Reading an antibody interface with a Rieske domain-containing protein

The target is a Rieske domain-containing protein from the Terrabacteria group: MYMSVSRSTYRHRLSSEDVRKTRILITKDAWKLFPGPGERVALRIGARRFDAEIKSERCACVPPEHEHYHLICPALKGQSGFKNGALVVIAKDSDGGYRFVEERG

The starting binder is an antibody Fv, numbered sequentially along each chain: VH: EVQLVQSGAEVKKPGESLKISCKGSGYISPLDAIGWVRQMPGKGLEWMGMIYPFYGTTRYSPSFQGQVTISADKSITTAYLQWSSLKASDTAMYYCARANFSDSQGALDPWGQGTLVTVSS VL: DIVMTQTPLSSPVTLGQPASISCRSSQSLLDSFGDTYLSWLQQRPGQPPRLLIYKASNRASGVPDRFSGSGAGTDFTLKISRVEAEDVGVYYCMQSLQRPYTFGGGTKVEIK

Here is the predicted structure of the unmutated complex.
């Protein structure tokens, strides 16, 4: 008997900053899908697993002061789906890992 | 300006339970973690574990796993450190501190003033 | 666990003279993203610890510029350029790269 993997997903349109810094902004409504800052996770890109980290940074670019929350994974550099304006999907697997998926148009 | 204020000193007997608190004031990011650090009399610092109050996620040092419980209230302003059955060897100063992941890669700042726990017959 | 080794255990210094404290980690504190997870704490007598340096070399807010941190990888140094009476206390290095977070054994700075 097959058991369906239950997934939660985050959809995000990459900004030029995301691509330039090789990171994915996680909006506040999705923070609980990911672990807290300083935690390390596995990110699957295709068949391979890579180290990724959750990082936050304080920003005062628009008052009031707030925080930006990012998934950082150097292996995203050069991936075909990792371009400014691309819609990407990060899916949480049942084992606590994550999967990078480019959304098809 | 974040401040952490801990509950007062405790004198207990072996076998008694205890829950001490660490209350934050000022801006506390939902992304911050609150860590607990033990300092035995005349000794150095030992990291016991931490909690991400926003997530409810707790991380323990293996040395303290199963020995204490770290928790936080729903308001995310107060963290707790708790023993179900104290031992004389639990006599120590206990500090809470904020782990700052926004710009310091987990450095501990600020620190609470400490809670002295004395366990003796 | 990452072992943090501090030397010296005690550093008696003359007022106005420099002090230098070494911290060595059992493995690199540099992550794959280029960040270093080393901080320095000061504990004055009867007081809680206070953050001095984070990310190996950045001074925390309100820390005088006579304190400086340096080093990379596994070898780190805290320097006090001109020790003042208020600098008496125990200094700790700490790593936050890998749980459990661990501290050095401490270095007592005192006036001779």
């Amino acid at each position: 008997m097959y058991m369906s993997v239950s997934r939660s997903t985050y959809r995000h349109r990459l900004s030029s900053e995301d691509v330039r810094k090789t990171r994915i902004l996680i909006t506040k409504d999705a923070w609980k899908l990911f672990p807290g800052p300083g935690e390390r996770v596995a990110l699957r890109i295709g068949a391979r697993r890579f180290d990724a980290e959750i990082k936050s940074e304080r920003c005062a670019c628009v008052p009031p002061e707030h925080e930006h929350y990012h998934l950082i994974c150097p292996a995203l550099k050069g991936q075909s789906g990792f371009k400014n304006g691309a819609l990407v999907v990060i899916a949480k697997d049942s084992d606590g890992g994550y999967r990078f998926v480019e959304e098809r148009g | 300006e974040v401040q952490l204020v801990q509950s007062g000193a405790e004198v207990k007997k072996p076998g008694e339970s205890l829950k001490i608190s660490c209350k934050g004031s000022g801006y506390i990011s939902p992304l911050d973690a609150i860590g607990w650090v033990r300092q035995m009399p005349g000794k150095g610092l030992e990291w016991m574990g931490m909690i991400y109050p926003f997530y409810g996620t707790t991380r323990y040092s293996p040395s303290f796993q199963g020995q204490v419980t770290i928790s936080a209230d729903k308001s995310i302003t107060t963290a707790y450190l708790q023993w179900s059955s104290l031992k004389a060897s639990d006599t120590a100063m206990y500090y809470c501190a904020r782990a700052n992941f926004s710009d310091s890669q987990g450095a501990l700042d600020p620190w609470g003033q400490g809670t002295l726990v004395t366990v003796s017959s | 666990d990452i072992v943090m080794t501090q030397t010296p255990l005690s550093s008696p210094v003359t007022l106005g003279q420099p002090a230098s404290i070494s911290c060595r980690s059992s493995q690199s504190l540099l992550d794959s993203f280029g960040d270093t997870y080393l901080s320095w704490l000061q504990q004055r007598p009867g007081q809680p610890p206070r953050l001095l340096i984070y990310k190996a070399s950045n001074r925390a807010s309100g820390v005088p510029d006579r304190f400086s941190g340096s080093g990379a990888g596994t070898d780190f140094t805290l320097k006090i350029s001109r020790v003042e009476a208020e600098d008496v206390g125990v200094y700790y290095c700490m790593q936050s790269l890998q749980r459990p977070y661990t501290f050095g054994g401490g270095t007592k700075v005192e006036i001779k």

The target site includes a loop from F34 to P37, flanked by W31, K32 and Y69, and strands bearing the charged residues E39, E53, K55, R58 and E67. Every structure and every change in binding described here is computed, not measured. Each trial mutates the current lead, meaning the best design so far.

Is it true that a variant with heavy-chain Y52->L and light-chain D31->Q binds about as well as the start? No, it is predicted to bind worse. Heavy-chain Y52 normally hydrogen-bonds to target E39 and the P37 backbone, while light-chain D31 forms a salt bridge with target K55. Leucine lacks the hydroxyl and glutamine the charge, so either loss could matter, but the variant has no reliable structure to check.

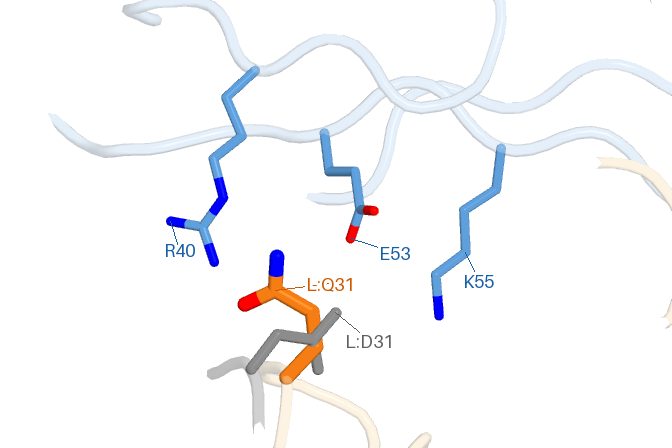
Light-chain D31->Q is shown with the old side chain gray, the new one orange, and target R40, E53 and K55 blue. Here and below, any dashes link polar atoms that lie close in one sampled model; the text counts only contacts that most of the models share.

Would light-chain L97->Y and R99->D cost the binder its grip? Yes, the predicted grip loosens greatly. Of these CDR-L3 residues, L97 only grazes target R40, but R99 makes a salt bridge with target E39. The variant's placement is uncertain, though an aspartate facing that glutamate would plausibly repel it.

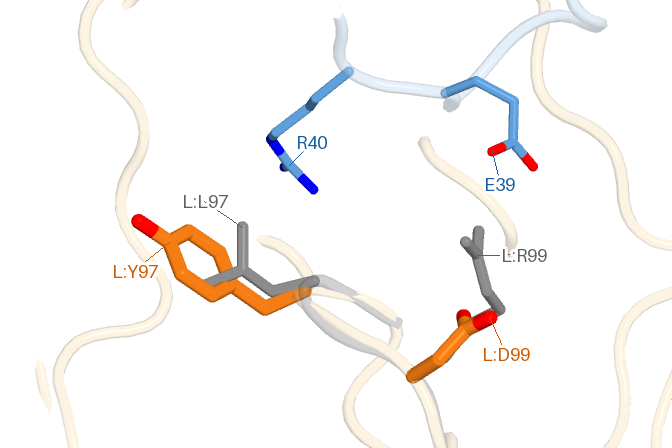
Light-chain L97->Y and R99->D are overlaid on the earlier pose beside target E39 and R40.

Can you tell whether heavy-chain Y55->H with light-chain D31->N improves affinity? Yes, predicted affinity improves, and both mutations enter the current lead. The histidine keeps the tyrosine's hydrogen bond to target Y69 and trades some packing for hydrogen bonds to the W31 and F34 backbone. The asparagine gives up the salt bridge to target K55 but replaces a like-charge encounter with E53 by a hydrogen bond. Either mutation could supply the gain.

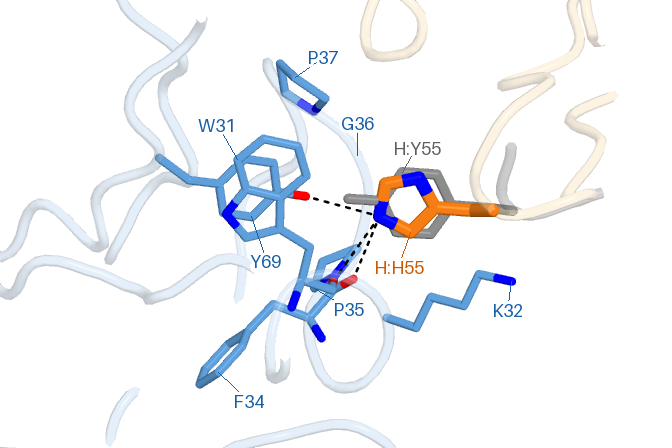
Heavy-chain Y55->H is shown with target W31, K32, F34 to P37, and Y69.

What is the verdict on heavy-chain Y52->K? It is detrimental to predicted binding. In this CDR-H2 position, lysine still hydrogen-bonds to the target P37 backbone and even forms a salt bridge with E39, but the ring's packing against both residues is gone. A complementary charge apparently does not make up for that fit.

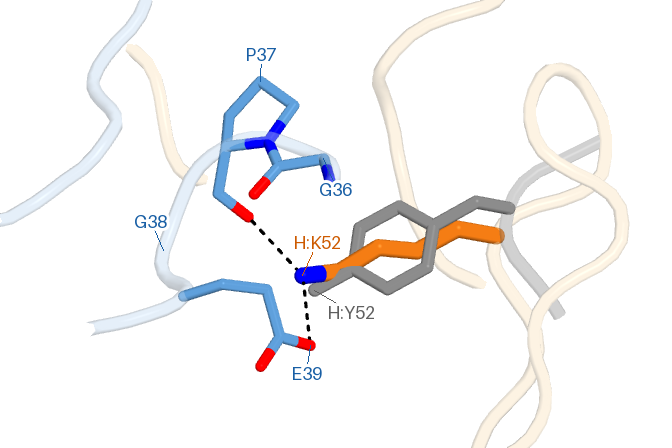
Heavy-chain Y52->K is shown against target G36 to E39.

True or false, heavy-chain L31->I with light-chain R99->Y leaves binding about equal? False, the variant is predicted to bind far worse. Heavy-chain L31 nestles among target W31, P37, E67 and Y69, where isoleucine's earlier branching may fit poorly. Tyrosine also cannot reproduce the arginine's salt bridge to target E39. Without a trustworthy structure, both remain suspects.

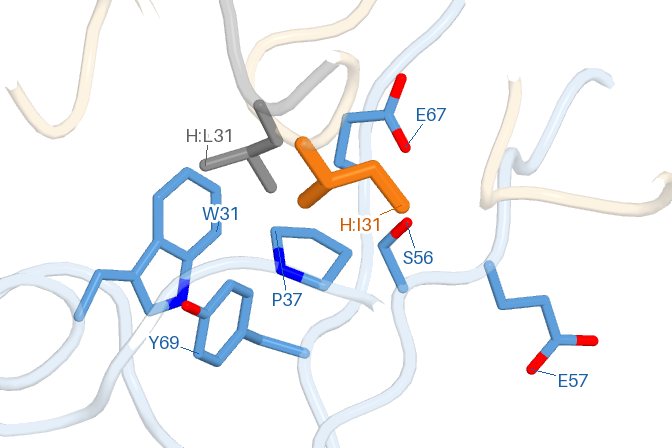
Heavy-chain L31->I is overlaid on the earlier pose among target W31, P37, E67 and Y69.

If heavy-chain S29->D and F101->R were made, would the grip weaken? Yes, sharply, according to the prediction. Heavy-chain S29 hydrogen-bonds to target E67, and heavy-chain F101 rests on target P37 and G38. No clear binding arrangement emerges, but an acid beside a glutamate and a charge replacing a nonpolar ring both look unfavorable.

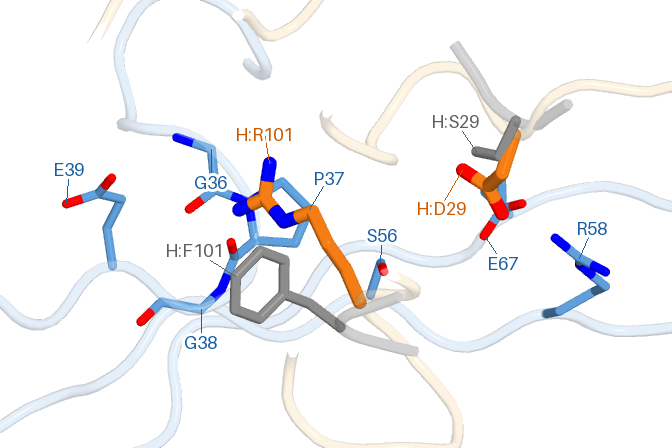
Heavy-chain S29->D and F101->R are overlaid on the earlier pose near target P37, G38, R58 and E67.

Does pairing heavy-chain Y52->F with light-chain L97->F improve affinity? No, predicted affinity drops steeply. The heavy-chain mutation keeps the ring but removes the hydroxyl that can bond to target P37 and E39. The light-chain mutation enlarges a residue whose backbone bonds to target R40 in the current lead. The new contacts are uncertain, so the hydroxyl is only one possible explanation.

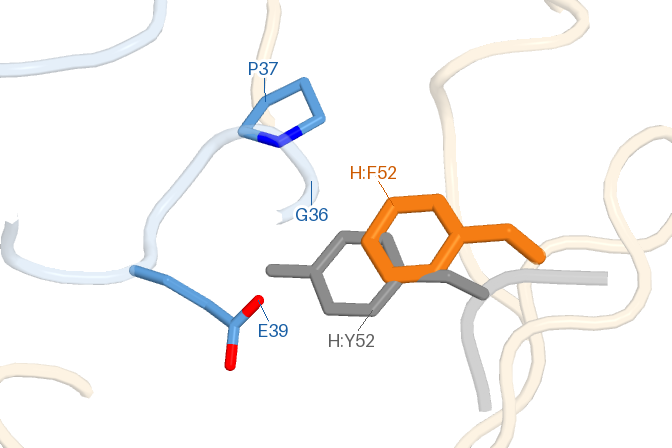
Heavy-chain Y52->F is shown beside target G36, P37 and E39.

How should we judge light-chain F33->W? It is neutral for predicted binding, and it is not carried forward. Both rings lie against target E53 and P74, with tryptophan touching I72 in place of A52. The larger ring seems merely to exchange one contact for another.

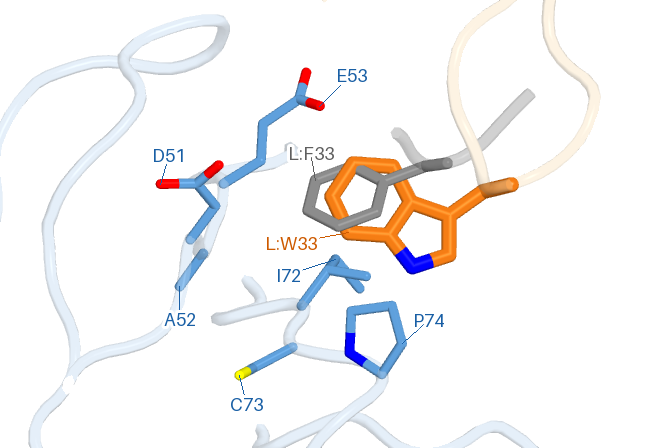
Light-chain F33->W is shown near target A52, E53, I72 and P74.

Is it true that heavy-chain H55->F with light-chain N31->D binds about as well as the current lead? No, it is predicted to bind better, and it becomes the current lead. Phenylalanine gives up histidine's hydrogen bonds for broad packing against target W31, K32, F34, P35, G36 and Y69. The aspartate restores the salt bridge to target K55.

The light chain is now back to its starting sequence, so the gain over the start belongs to heavy-chain Y55->F alone. A ring without a hydroxyl probably settles more fully against this loop and its aromatic neighbors.

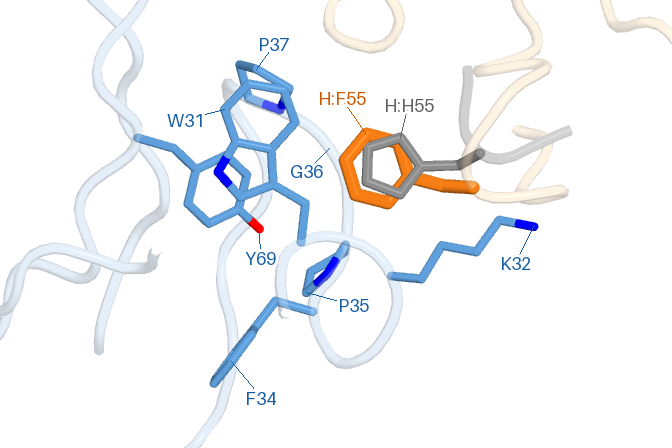
Heavy-chain H55->F is shown with target W31, K32, F34 to P37, and Y69.

Would heavy-chain F101->Y loosen the binder's hold? No, the predicted hold stays about the same, and the current lead keeps phenylalanine. Either ring in this CDR-H3 position covers target P37, and tyrosine also touches G38. Its hydroxyl finds no bonding partner on the target, which may be why it adds little.

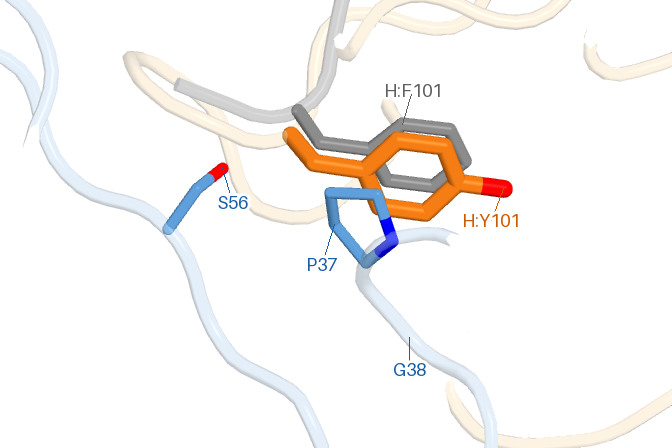
Heavy-chain F101->Y is shown beside target P37, G38 and S56.

Could you say whether heavy-chain L31->F with F55->K raises affinity? No, computed affinity falls a long way. The new phenylalanine keeps leucine's neighbors and also reaches target S56. Lysine bonds to the target W31 and F34 backbone, as histidine does, but packs only against P35 and G36. Lost ring packing or crowding at heavy-chain position 31 could be responsible.

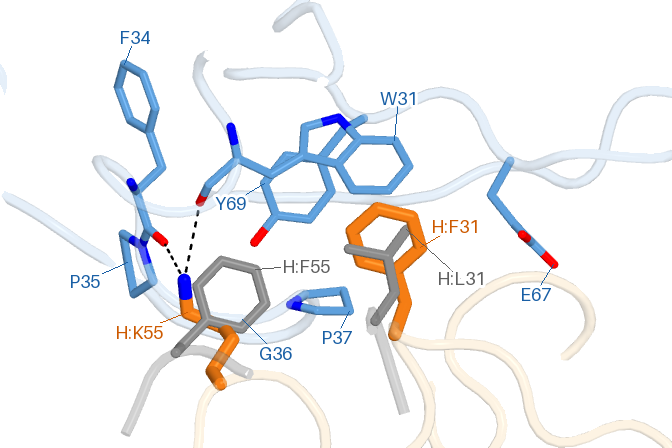
Heavy-chain L31->F and F55->K are shown with target W31, F34 to P37, E67 and Y69.

What is the verdict on heavy-chain Y52->H together with F101->Y? The pair is predicted to be detrimental. Histidine retains the contacts with target P37 but loses those with G36 and E39. The new tyrosine lies on target P37 and G38 and bonds through its backbone to S56. Since that mutation is neutral alone, the histidine is the likelier cause.

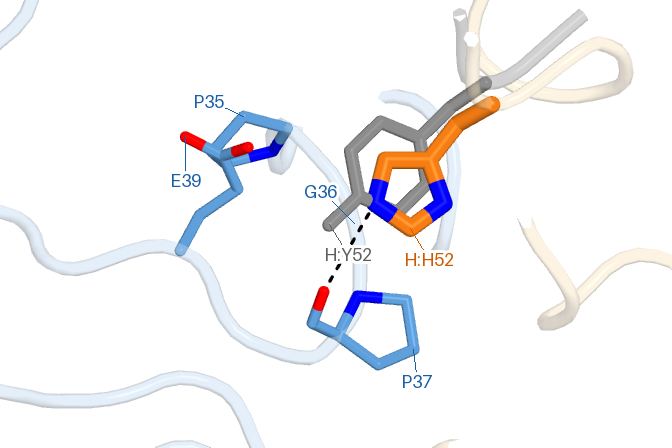
Heavy-chain Y52->H is shown near target P35, G36, P37 and E39.

True or false, the heavy-chain L31->Y variant and the current lead bind about equally? False, its predicted binding is far worse. The variant cannot be placed with confidence, but the CDR-H1 leucine's niche among target W31, P37, E67 and Y69 may be too tight for tyrosine. A strict shape preference would also fit the results involving isoleucine and phenylalanine.

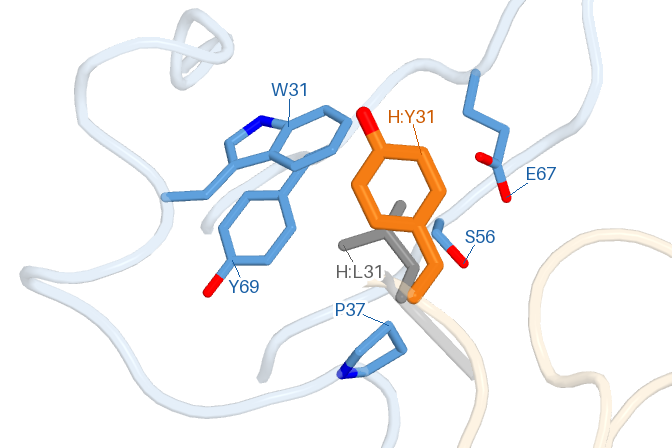
Heavy-chain L31->Y is overlaid on the earlier pose among target W31, P37, E67 and Y69.

Would the binder lose grip with light-chain Y37->N? No, its predicted grip tightens, and the mutation joins the current lead. Both side chains only brush target K55, so direct contacts do not explain the gain. Elsewhere, heavy-chain Q105 gains a hydrogen bond to target K55 and light-chain S32 gains one to target E53, while light-chain D35 loses its salt bridge to K55. The smaller residue may let nearby loops resettle.

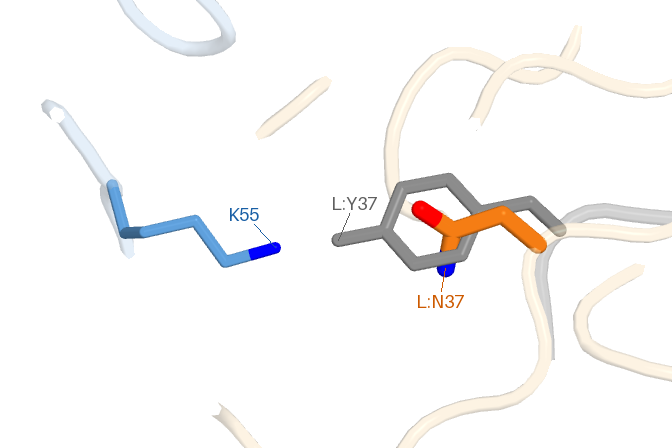
Light-chain Y37->N is shown beside target K55.

Do heavy-chain F101->A and light-chain D31->T improve affinity? No, predicted affinity drops severely. Alanine removes the ring that covers target P37 and G38, and threonine removes the charge that pairs with target K55. Both losses could contribute, though the modelled complex is too uncertain to show what replaces them.

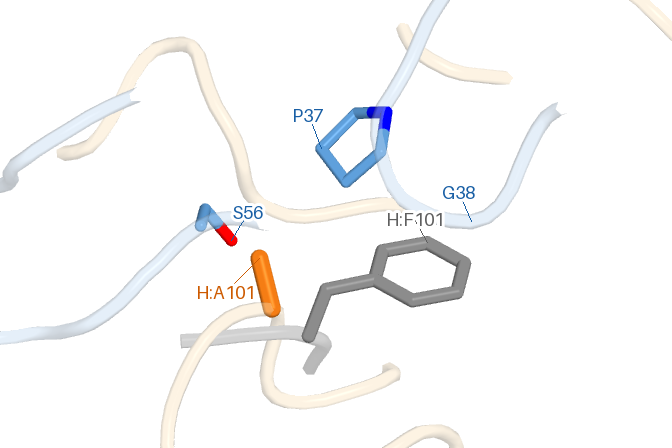
Heavy-chain F101->A is shown near target P37, G38 and S56.

The best design overall carries heavy-chain Y55->F and light-chain Y37->N, and is predicted to bind far better than the start: VH: EVQLVQSGAEVKKPGESLKISCKGSGYISPLDAIGWVRQMPGKGLEWMGMIYPFFGTTRYSPSFQGQVTISADKSITTAYLQWSSLKASDTAMYYCARANFSDSQGALDPWGQGTLVTVSS VL: DIVMTQTPLSSPVTLGQPASISCRSSQSLLDSFGDTNLSWLQQRPGQPPRLLIYKASNRASGVPDRFSGSGAGTDFTLKISRVEAEDVGVYYCMQSLQRPYTFGGGTKVEIK

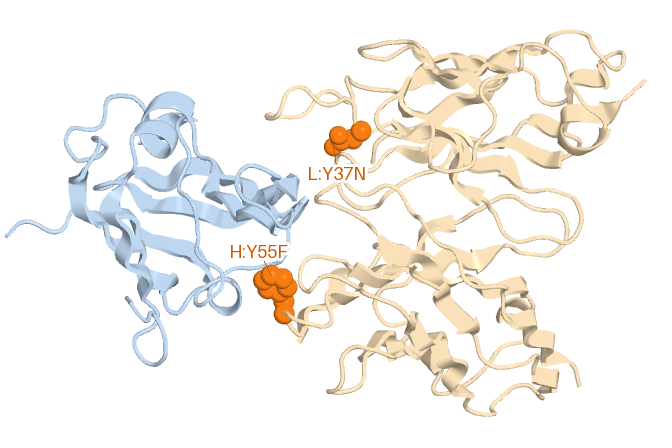
The whole final complex shows the target in pale blue and the binder in pale orange, with side chains that differ from the start as orange spheres.

The predictions favor a binder that covers the target's W31 to P37 stretch with closely fitting heavy-chain side chains: leucine at 31, phenylalanine at 55 alongside F54, and phenylalanine or tyrosine at 101. At heavy-chain 52 they favor tyrosine, which both packs and hydrogen-bonds. Around this center, the favored design pairs opposite charges, with heavy-chain R59 and light-chain R99 on target E39, light-chain D31 on target K55, and heavy-chain D103 on target R58. In the light chain, asparagine is preferred to tyrosine at 37, and phenylalanine or tryptophan serves at 33.

The predictions argue most directly against lysine at heavy-chain 52 and tyrosine at heavy-chain 31. Paired mutations also suggest avoiding the other replacements tried at those positions, lysine at heavy-chain 55, an acid at heavy-chain 29, loss of the ring at heavy-chain 101, and loss of the positive charge at light-chain 99.